Engineer: A loop tyrosine stands out at one edge of our site on a winged helix-turn-helix domain-containing protein from Bacillales. Our helical minibinder has 85 residues.

The target is: EEQLVIGDLTLQQAYMEVIVNDKTMMLPNKEFQLLFLLATNKKQILTREHLIEKISGFDYEGDERTVDVHIKRLRQRLAQLHSNVTIKTVRGQGYNV

The starting binder is: DLERPARAAFYSANYTPEEVREIPAKEKDEGAIRKFYAKIGKHMLKFLKKNGVSLEKMLEYVESQKDKDPFMKLIYENLMAALAQ

Predicted structure:
Amino acid sequence: EEQLVIGDLTLQQAYMEVIVNDKTMMLPNKEFQLLFLLATNKKQILTREHLIEKISGFDYEGDERTVDVHIKRLRQRLAQLHSNVTIKTVRGQGYNV
Amino acid sequence: DLERPARAAFYSANYTPEEVREIPAKEKDEGAIRKFYAKIGKHMLKFLKKNGVSLEKMLEYVESQKDKDPFMKLIYENLMAALAQ
Repeated sequence: EEQLVIGDLTLQQAYMEVIVNDKTMMLPNKEFQLLFLLATNKKQILTREHLIEKISGFDYEGDERTVDVHIKRLRQRLAQLHSNVTIKTVRGQGYNV
Repeated sequence: DLERPARAAFYSANYTPEEVREIPAKEKDEGAIRKFYAKIGKHMLKFLKKNGVSLEKMLEYVESQKDKDPFMKLIYENLMAALAQ
């Protein structure tokens, strides 16, 4: 499925777009895929290792940025959009929405 | 019409245009820069193919826009670098 709604976000996978109200933002693919994966698994804590494994399948070998860096940037983008969705850090385990 | 797919193709390579635009200031080896641009371009080519977007039409579009829009110029350069491989 190409679209997913979580909270006030609409995630459109085809062009890595996030929509809040009237605002649309296109994200770098790894950031988008992380958000999409967390949203698909709402209620579940996803470990850093699991997140790394899933986003590595998007096959850009030159991107050495860690999952933590991508999460930090993603939080900044959600704040810019004034979204009510929060990415939570679960200490010692990983992330969830 | 082709502006949104062009932007999406670029973002499919996991970098913002700002990050890519800063590479020449950080890297002095022209061969390394070309290889990095080609890697981005390869992601773009894969995205265009996956989404059924004609490469010929995309090249025409971005070439027509590159003197008016710095982002389209960057897109053009990355595509050309990949095609030169």

Analyst: Every structure and outcome here comes from prediction, and real binding may differ.

Engineer: The first round changes binder serine 12 to glutamate and tyrosine 15 to glutamine. Ser12 grazes target Met16 and Asn29, while the tyrosine rests against target Tyr60 and Arg65. Does this hurt binding?

Analyst: Yes, predicted binding falls sharply, and no reliable complex forms. Glutamine cannot supply a ring's broad face, though the added charge may also matter.

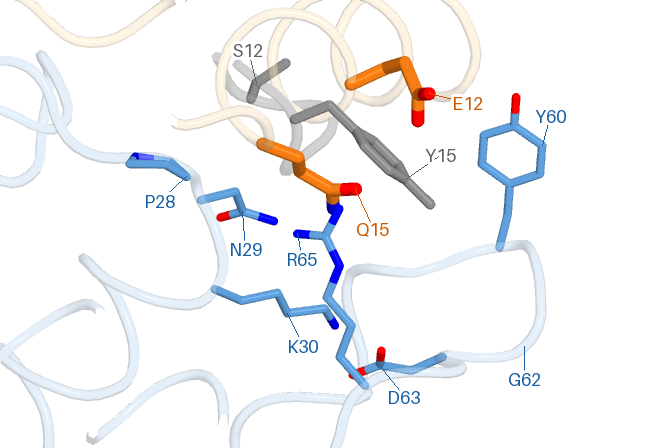
Tyrosine 15 to glutamine and serine 12 to glutamate near target Asn29, Tyr60 and Arg65, with old side chains gray, new ones orange and target residues blue. Here and below, any dashes link polar atoms that lie close in one sampled model; a bond that most other predictions lack is treated as absent in the text.

Engineer: Proline 5 to lysine, with glutamate 60 to alanine: good idea or bad? Pro5, in the binder's first helix, brushes target Tyr15; Glu60 has no lasting contact.

Analyst: Bad idea; predicted binding drops. Lys5 lies against target Tyr15, but binder Phe47 loses that ring. The lysine may disturb the packing there, though either edit could be responsible.

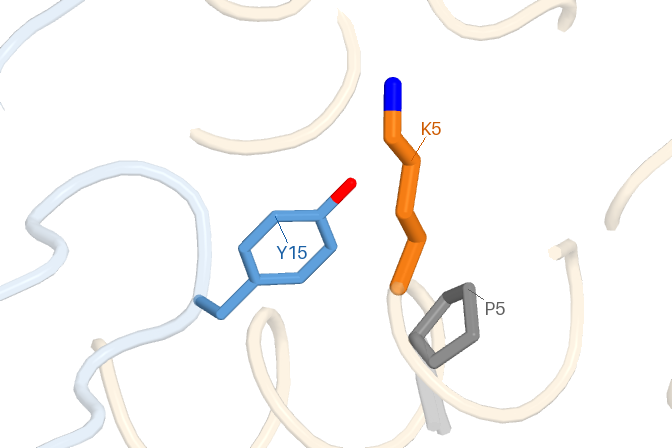
Proline 5 to lysine beside target Tyr15.

Engineer: Take arginine 7 to lysine, tyrosine 11 to arginine, asparagine 14 to serine and phenylalanine 47 to tyrosine. Arg7 touches target Met26, and Phe47 target Tyr15. Tyr11 covers target Met26, Leu27 and Pro28, with a backbone hydrogen bond to Asn29. Asn14 hydrogen-bonds with target Lys30 and Arg65. Is this likely stickier?

Analyst: No, likely far less sticky, with no dependable pose. Putting a charge on that nonpolar patch and shortening the asparagine are both plausible causes.

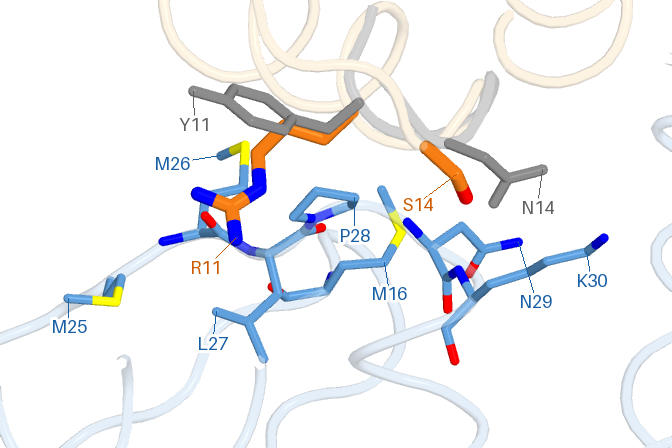
Tyrosine 11 to arginine and asparagine 14 to serine, overlaid on the earlier pose near target Met26, Pro28 and Lys30.

Engineer: Choose beneficial, detrimental or neutral for proline 5 to arginine with tyrosine 15 to aspartate. The proline skims target Tyr15, and the binder's loop tyrosine meets target Tyr60 and Arg65.

Analyst: Strongly detrimental in the prediction, which finds no settled complex. Aspartate could in principle pair with target Arg65, so I suspect ring packing matters more here than charge, although Arg5 clouds the comparison.

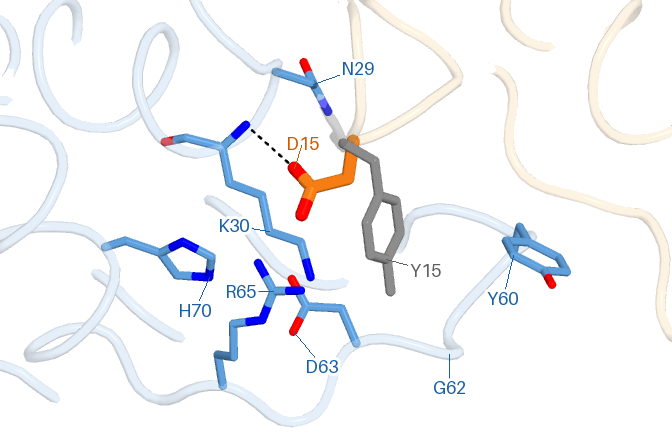
Tyrosine 15 to aspartate near target Tyr60, Asp63 and Arg65.

Engineer: What about tyrosine 11 to tryptophan, glutamate 19 to glutamine, phenylalanine 47 to valine and asparagine 51 to tyrosine? Tyr11 covers target Met26 through Pro28, and Glu19 forms salt bridges with target Arg65 and Arg73. Phe47 leans on target Tyr15, which Asn51 just reaches. Gain or loss?

Analyst: A large predicted loss, leaving the placement uncertain. Glutamine removes the charge behind those bridges, and the other edits reshape packing, so several causes are possible.

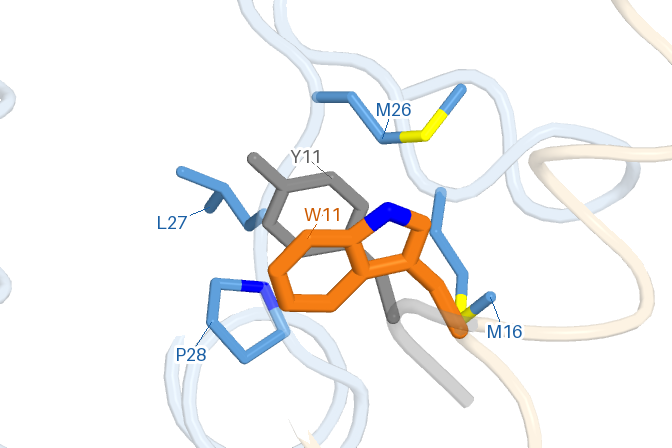
Tyrosine 11 to tryptophan near target Met26, Leu27 and Pro28.

Engineer: This round has arginine 4 to lysine, tyrosine 11 to methionine, asparagine 14 to tyrosine and lysine 46 to histidine. Arg4 lies on target Tyr15 and pairs with Glu17. Tyr11 and Asn14 hold the target's Met26 to Lys30 stretch; Lys46 has no stable partner. Does binding suffer?

Analyst: Yes, badly, by prediction; no convincing pose emerges. Flexible methionine may replace a flat ring poorly, and tyrosine may be too bulky for the asparagine's place, but neither is tested alone.

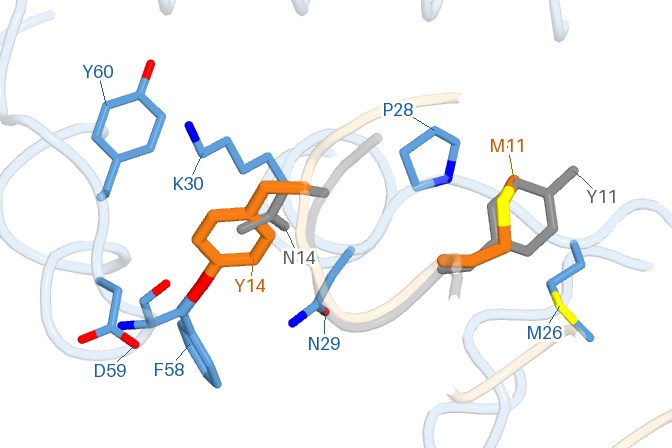
Asparagine 14 to tyrosine and tyrosine 11 to methionine near target Met26, Pro28, Lys30 and Phe58.

Engineer: Is arginine 7 to lysine with lysine 46 to arginine a good idea? Arg7 rests on target Met26, while Lys46, in the third helix, touches nothing on the target consistently.

Analyst: Good idea; predicted affinity rises, and this becomes the working design. Lys7 keeps the Met26 contact, and Arg46 just reaches target Tyr60. Both retain their charge, and contacts change too little to explain the gain.

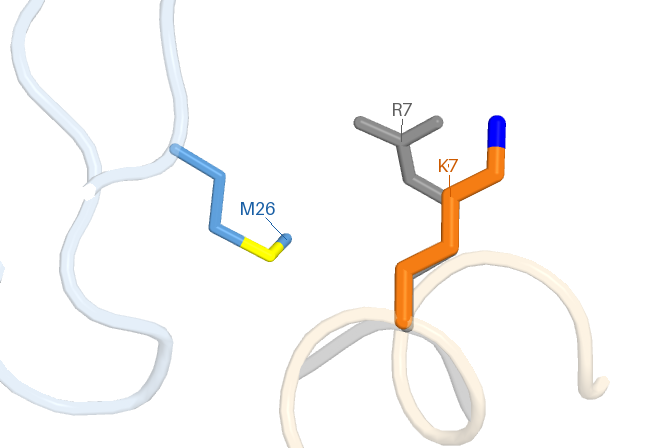
Arginine 7 to lysine beside target Met26.

Engineer: Would proline 5 to isoleucine with tyrosine 11 to isoleucine make it stickier? Pro5 now sits against target Tyr15, and Tyr11 still spans target Met26 through Pro28.

Analyst: No, likely much less sticky, without a trustworthy pose. Isoleucine is nonpolar but short and branched, so it may fail to cover the tyrosine's patch.

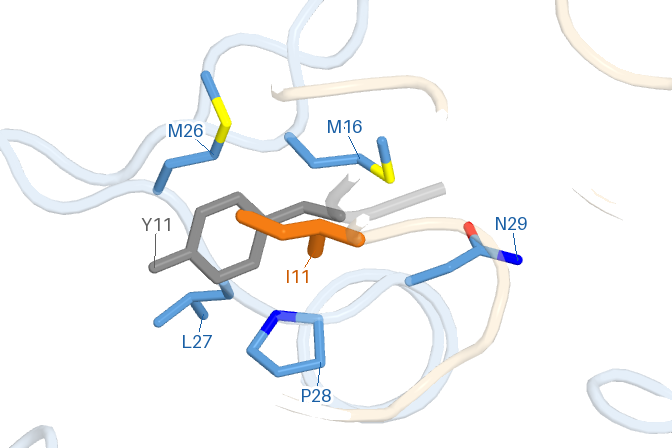
Tyrosine 11 to isoleucine near target Met26, Leu27 and Pro28.

Engineer: How would you label arginine 4 to tyrosine with arginine 46 to glycine? Arg4 contacts target Tyr15 and Glu17, and Arg46 grazes target Tyr60.

Analyst: Detrimental, with a large predicted drop. Tyr4 touches target Tyr15 and Met26 and hydrogen-bonds to Glu17, but the salt bridge is gone. Gly46 loses contact and may loosen its helix. The new packing apparently cannot cover those costs.

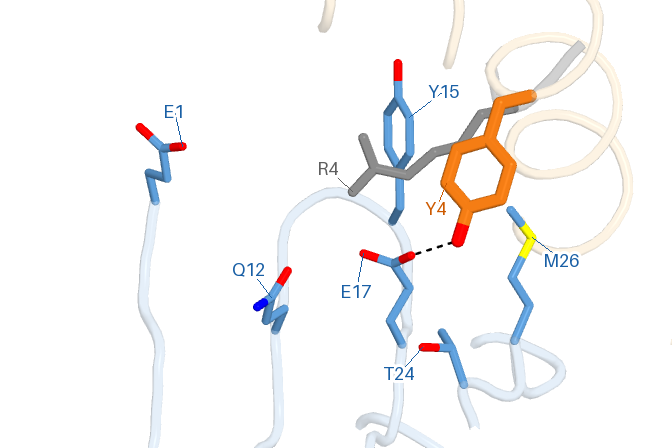
Arginine 4 to tyrosine near target Tyr15, Glu17 and Met26.

Engineer: Consider arginine 4 to isoleucine with lysine 39 to glutamine. Arg4 has its Tyr15 packing and Glu17 bridge on the target, and Lys39 lies against target Glu61. Gain or loss?

Analyst: A heavy predicted loss. Ile4 retains only the Tyr15 contact, and Gln39 scarcely reaches Glu61. Each edit removes a positive charge beside a target glutamate, which probably explains it.

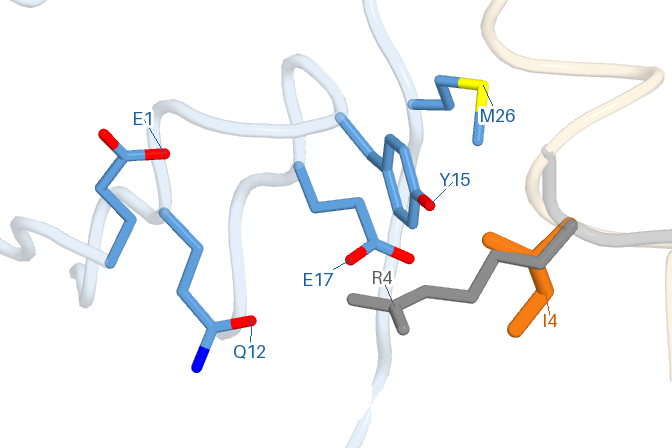
Arginine 4 to isoleucine near target Tyr15 and Glu17.

Engineer: Does proline 5 to isoleucine with glutamate 27 to serine hurt? Pro5 touches target Tyr15; Glu27, in a binder loop, has no regular target contact.

Analyst: No, it is predicted to help, and both edits enter the working design. Ile5 stays on Tyr15, and Ser27 makes no steady contact. Isoleucine may fit the ring better, though the serine could contribute. This also points to Ile11 as the trouble in round eight.

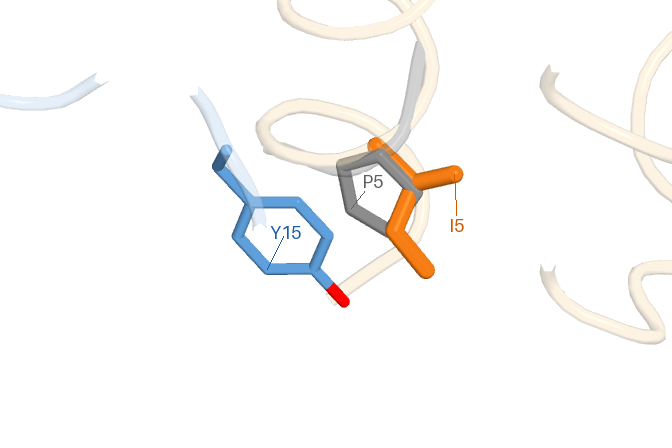
Proline 5 to isoleucine beside target Tyr15.

Engineer: Tyrosine 11 to valine and phenylalanine 47 to methionine: good or bad? Tyr11 covers target Met26 through Pro28, and Phe47 now meets target Tyr15 and Met16.

Analyst: Bad; predicted binding collapses, with no clear docking position. Both rings disappear together. Still, every replacement of Tyr11 has come with a steep loss, suggesting that its particular shape matters.

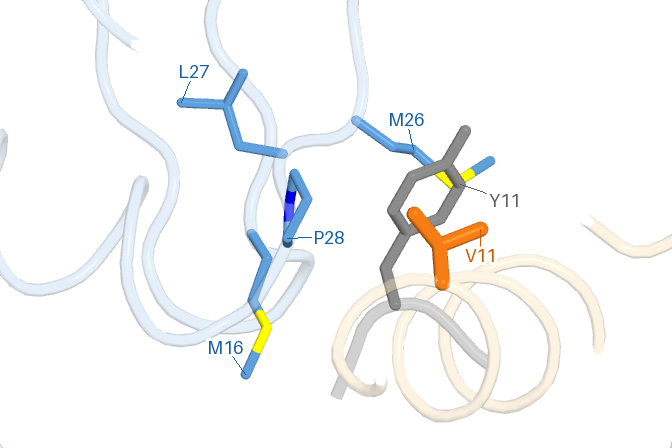
Tyrosine 11 to valine near target Met16, Met26 and Pro28.

Engineer: Is glutamate 19 to valine with histidine 43 to tyrosine likely stickier? Glu19, in the second helix, bridges target Arg65 and Arg73. His43 nestles against target Asp59, Tyr60 and Glu61.

Analyst: No, likely far less sticky. Tyr43 hydrogen-bonds to the backbone of target Asp59 and Tyr60, but Val19 loses contact. Other contacts shift too: binder Tyr15 leaves target Arg65, while Arg4 gains a hydrogen bond to target Gln12. The missing salt bridges probably outweigh the additions.

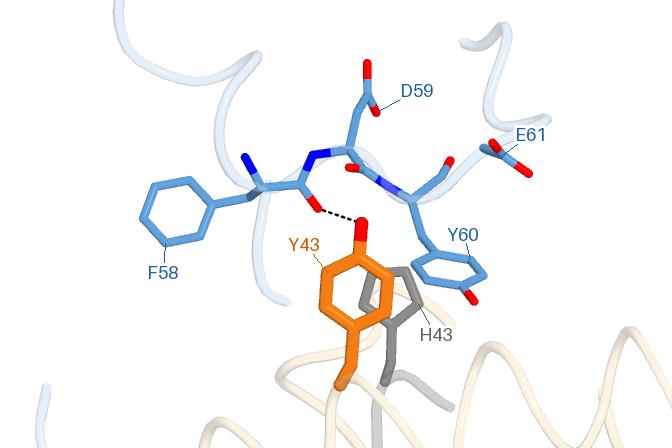
Histidine 43 to tyrosine near target Asp59, Tyr60 and Glu61.

Engineer: Give me a label for arginine 4 to glycine, asparagine 14 to glycine, lysine 42 to aspartate and phenylalanine 47 to leucine. On the target, Arg4 pairs with Glu17, Asn14 bonds to the Lys30 and Phe58 backbone, Lys42 touches Glu61, and Phe47 meets Tyr15 and Met16.

Analyst: Severely detrimental, as modelled, with no credible pose. The glycines strip away polar anchors, and aspartate may repel target Glu61, but the blame cannot be divided.

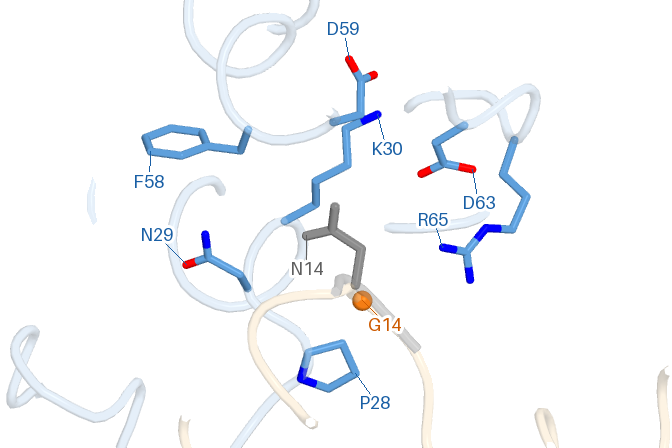
Asparagine 14 to glycine, overlaid on the earlier pose near target Lys30, Phe58 and Arg65.

Engineer: Would lysine 7 to isoleucine with phenylalanine 47 to tyrosine be a gain or a loss? Lys7 lies along target Met26, and Phe47 against target Tyr15 and Met16.

Analyst: A large predicted loss. Ile7 keeps its Met26 contact, while Tyr47 trades its packing for a hydrogen bond to the backbone of target Ala14. The hydroxyl may pull the ring out of place, though losing the lysine could also cost.

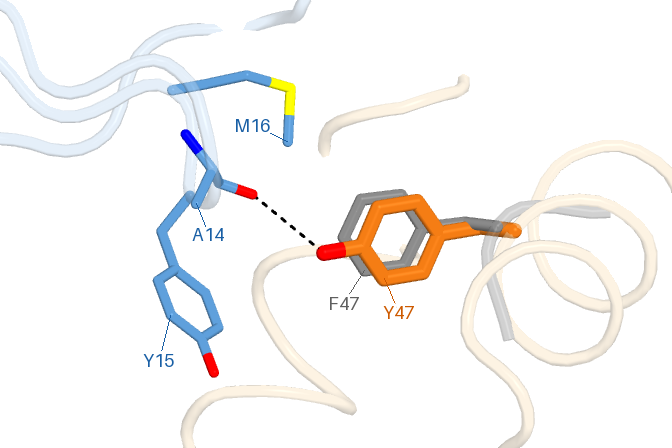
Phenylalanine 47 to tyrosine near target Ala14, Tyr15 and Met16.

Engineer: Now isoleucine 5 to valine, lysine 39 to arginine, arginine 46 to lysine and phenylalanine 47 to tryptophan. Ile5 and Phe47 touch target Tyr15, the latter also Met16. Lys39 meets target Glu61 and hydrogen-bonds to Gly62; Arg46 rests on target Tyr60 and bridges Glu61. Do these hurt?

Analyst: No, predicted binding is essentially unchanged, so the working design stays. Val5 and Trp47 touch Tyr15, and Lys46 keeps the arginine's partners. The Gly62 bond and the ring's Met16 contact go, while binder His43 gains bonds to the target backbone. Preserving charge and nonpolar character seems tolerated, though effects could cancel.

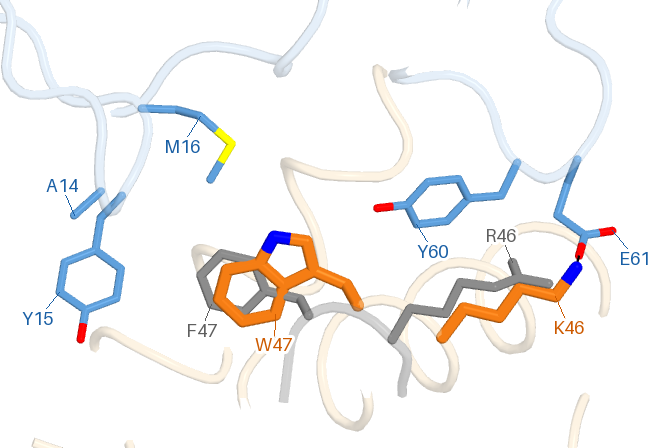
Phenylalanine 47 to tryptophan and arginine 46 to lysine near target Tyr15, Tyr60 and Glu61.

Engineer: Good idea or bad: threonine 16 to aspartate, glutamate 22 to alanine, proline 24 to isoleucine and phenylalanine 47 to tryptophan? Loop residue Thr16 touches target Pro28, and Phe47 target Tyr15 and Met16. The other two, in the second helix, lack steady target contacts.

Analyst: Good idea; computed affinity rises, and all four join the working design. Asp16 forms a salt bridge with target Arg77, Trp47 rests on target Tyr15, and Ala22 and Ile24 stay off the interface. The bridge is an appealing explanation, but it isn't isolated.

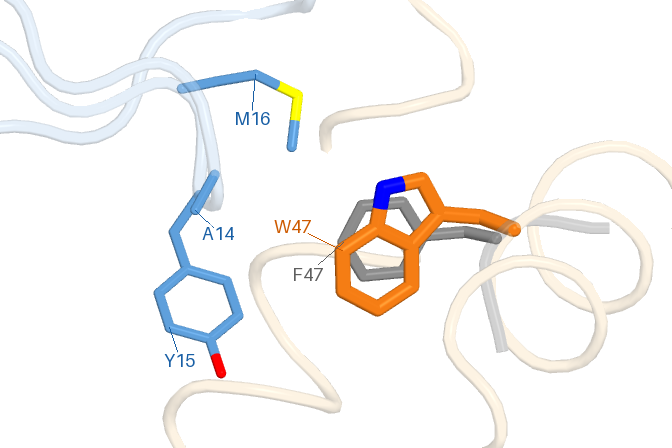
Phenylalanine 47 to tryptophan near target Ala14, Tyr15 and Met16.

Engineer: Are arginine 4 to leucine, serine 12 to isoleucine, glutamate 19 to tyrosine and histidine 43 to tyrosine likely to make it stickier? On the target, Arg4 bridges Glu17, Ser12 touches Met16, Glu19 bridges Arg65 and Arg73, and His43 meets Asp59 through Glu61.

Analyst: No, likely much less sticky, and the pose becomes unreliable. Losing salt bridges on both sides of the site, while adding bulk, probably undoes the fit.

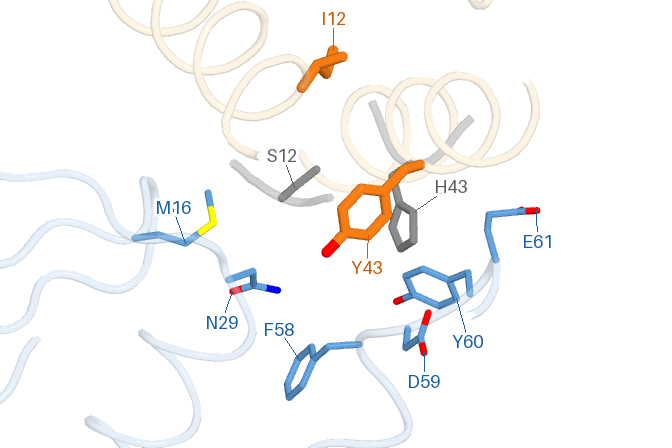
Histidine 43 to tyrosine and serine 12 to isoleucine, overlaid on the earlier pose near target Met16, Asp59 and Tyr60.

Engineer: Which label fits serine 12 to threonine with aspartate 16 to tyrosine? Ser12 sits against target Met16, and Asp16 pairs with target Arg77.

Analyst: Detrimental; predicted binding drops. Thr12 keeps the Met16 contact. Tyr16 touches target Pro28 and hydrogen-bonds to Glu31 and Arg77. Binder Glu18 takes up an Arg77 salt bridge, while His43 leaves target Asp59. A compact acid may suit position 16 better, though threonine could share the blame.

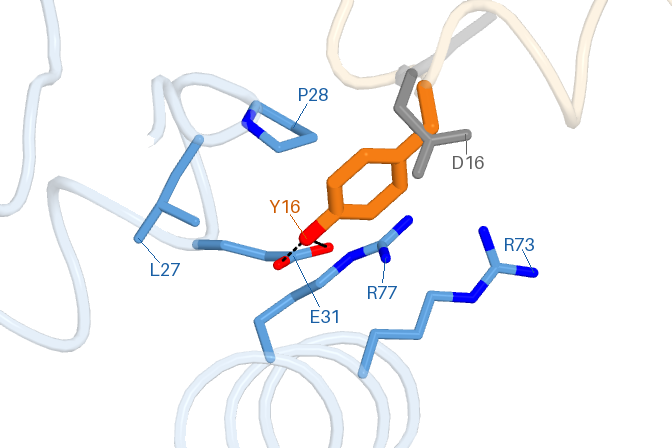
Aspartate 16 to tyrosine near target Pro28, Glu31 and Arg77.

Engineer: Which design is best overall?

Analyst: The one from round seventeen, predicted to bind far better than the start, with a confidently modelled interface. It carries Ile5, Lys7, Asp16, Ala22, Ile24, Ser27, Arg46 and Trp47.

Its sequence is: DLERIAKAAFYSANYDPEEVRAIIAKSKDEGAIRKFYAKIGKHMLRWLKKNGVSLEKMLEYVESQKDKDPFMKLIYENLMAALAQ

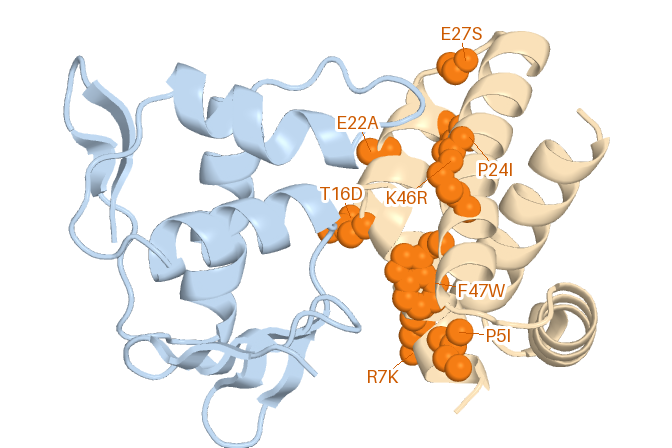
The final complex, with the target pale blue, the binder pale orange and side chains differing from the start as orange spheres.

Engineer: What does this target want from a binder?

Analyst: The predictions favor nonpolar packing flanked by matched charges. Target Tyr15 takes binder Ile5, Ala8 and a phenylalanine or tryptophan at 47. Binder Tyr11 covers target Met26 through Pro28, helped by Lys7 on Met26. Binder Asn14 supplies hydrogen bonds to the target backbone, and binder Tyr15 lays a ring against target Arg65.

Around those, they favor binder Arg4 facing target Glu17, positive side chains at 39, 42 and 46 near target Glu61, and His43 against that same loop. Acids at binder positions 16 and 19 meet target Arg77, Arg65 and Arg73.

They disfavor replacing binder Tyr11, Asn14 or Tyr15, putting tyrosine at 47, and trading salt bridges for bulk. Since every round combines edits, these preferences for individual positions remain inferences.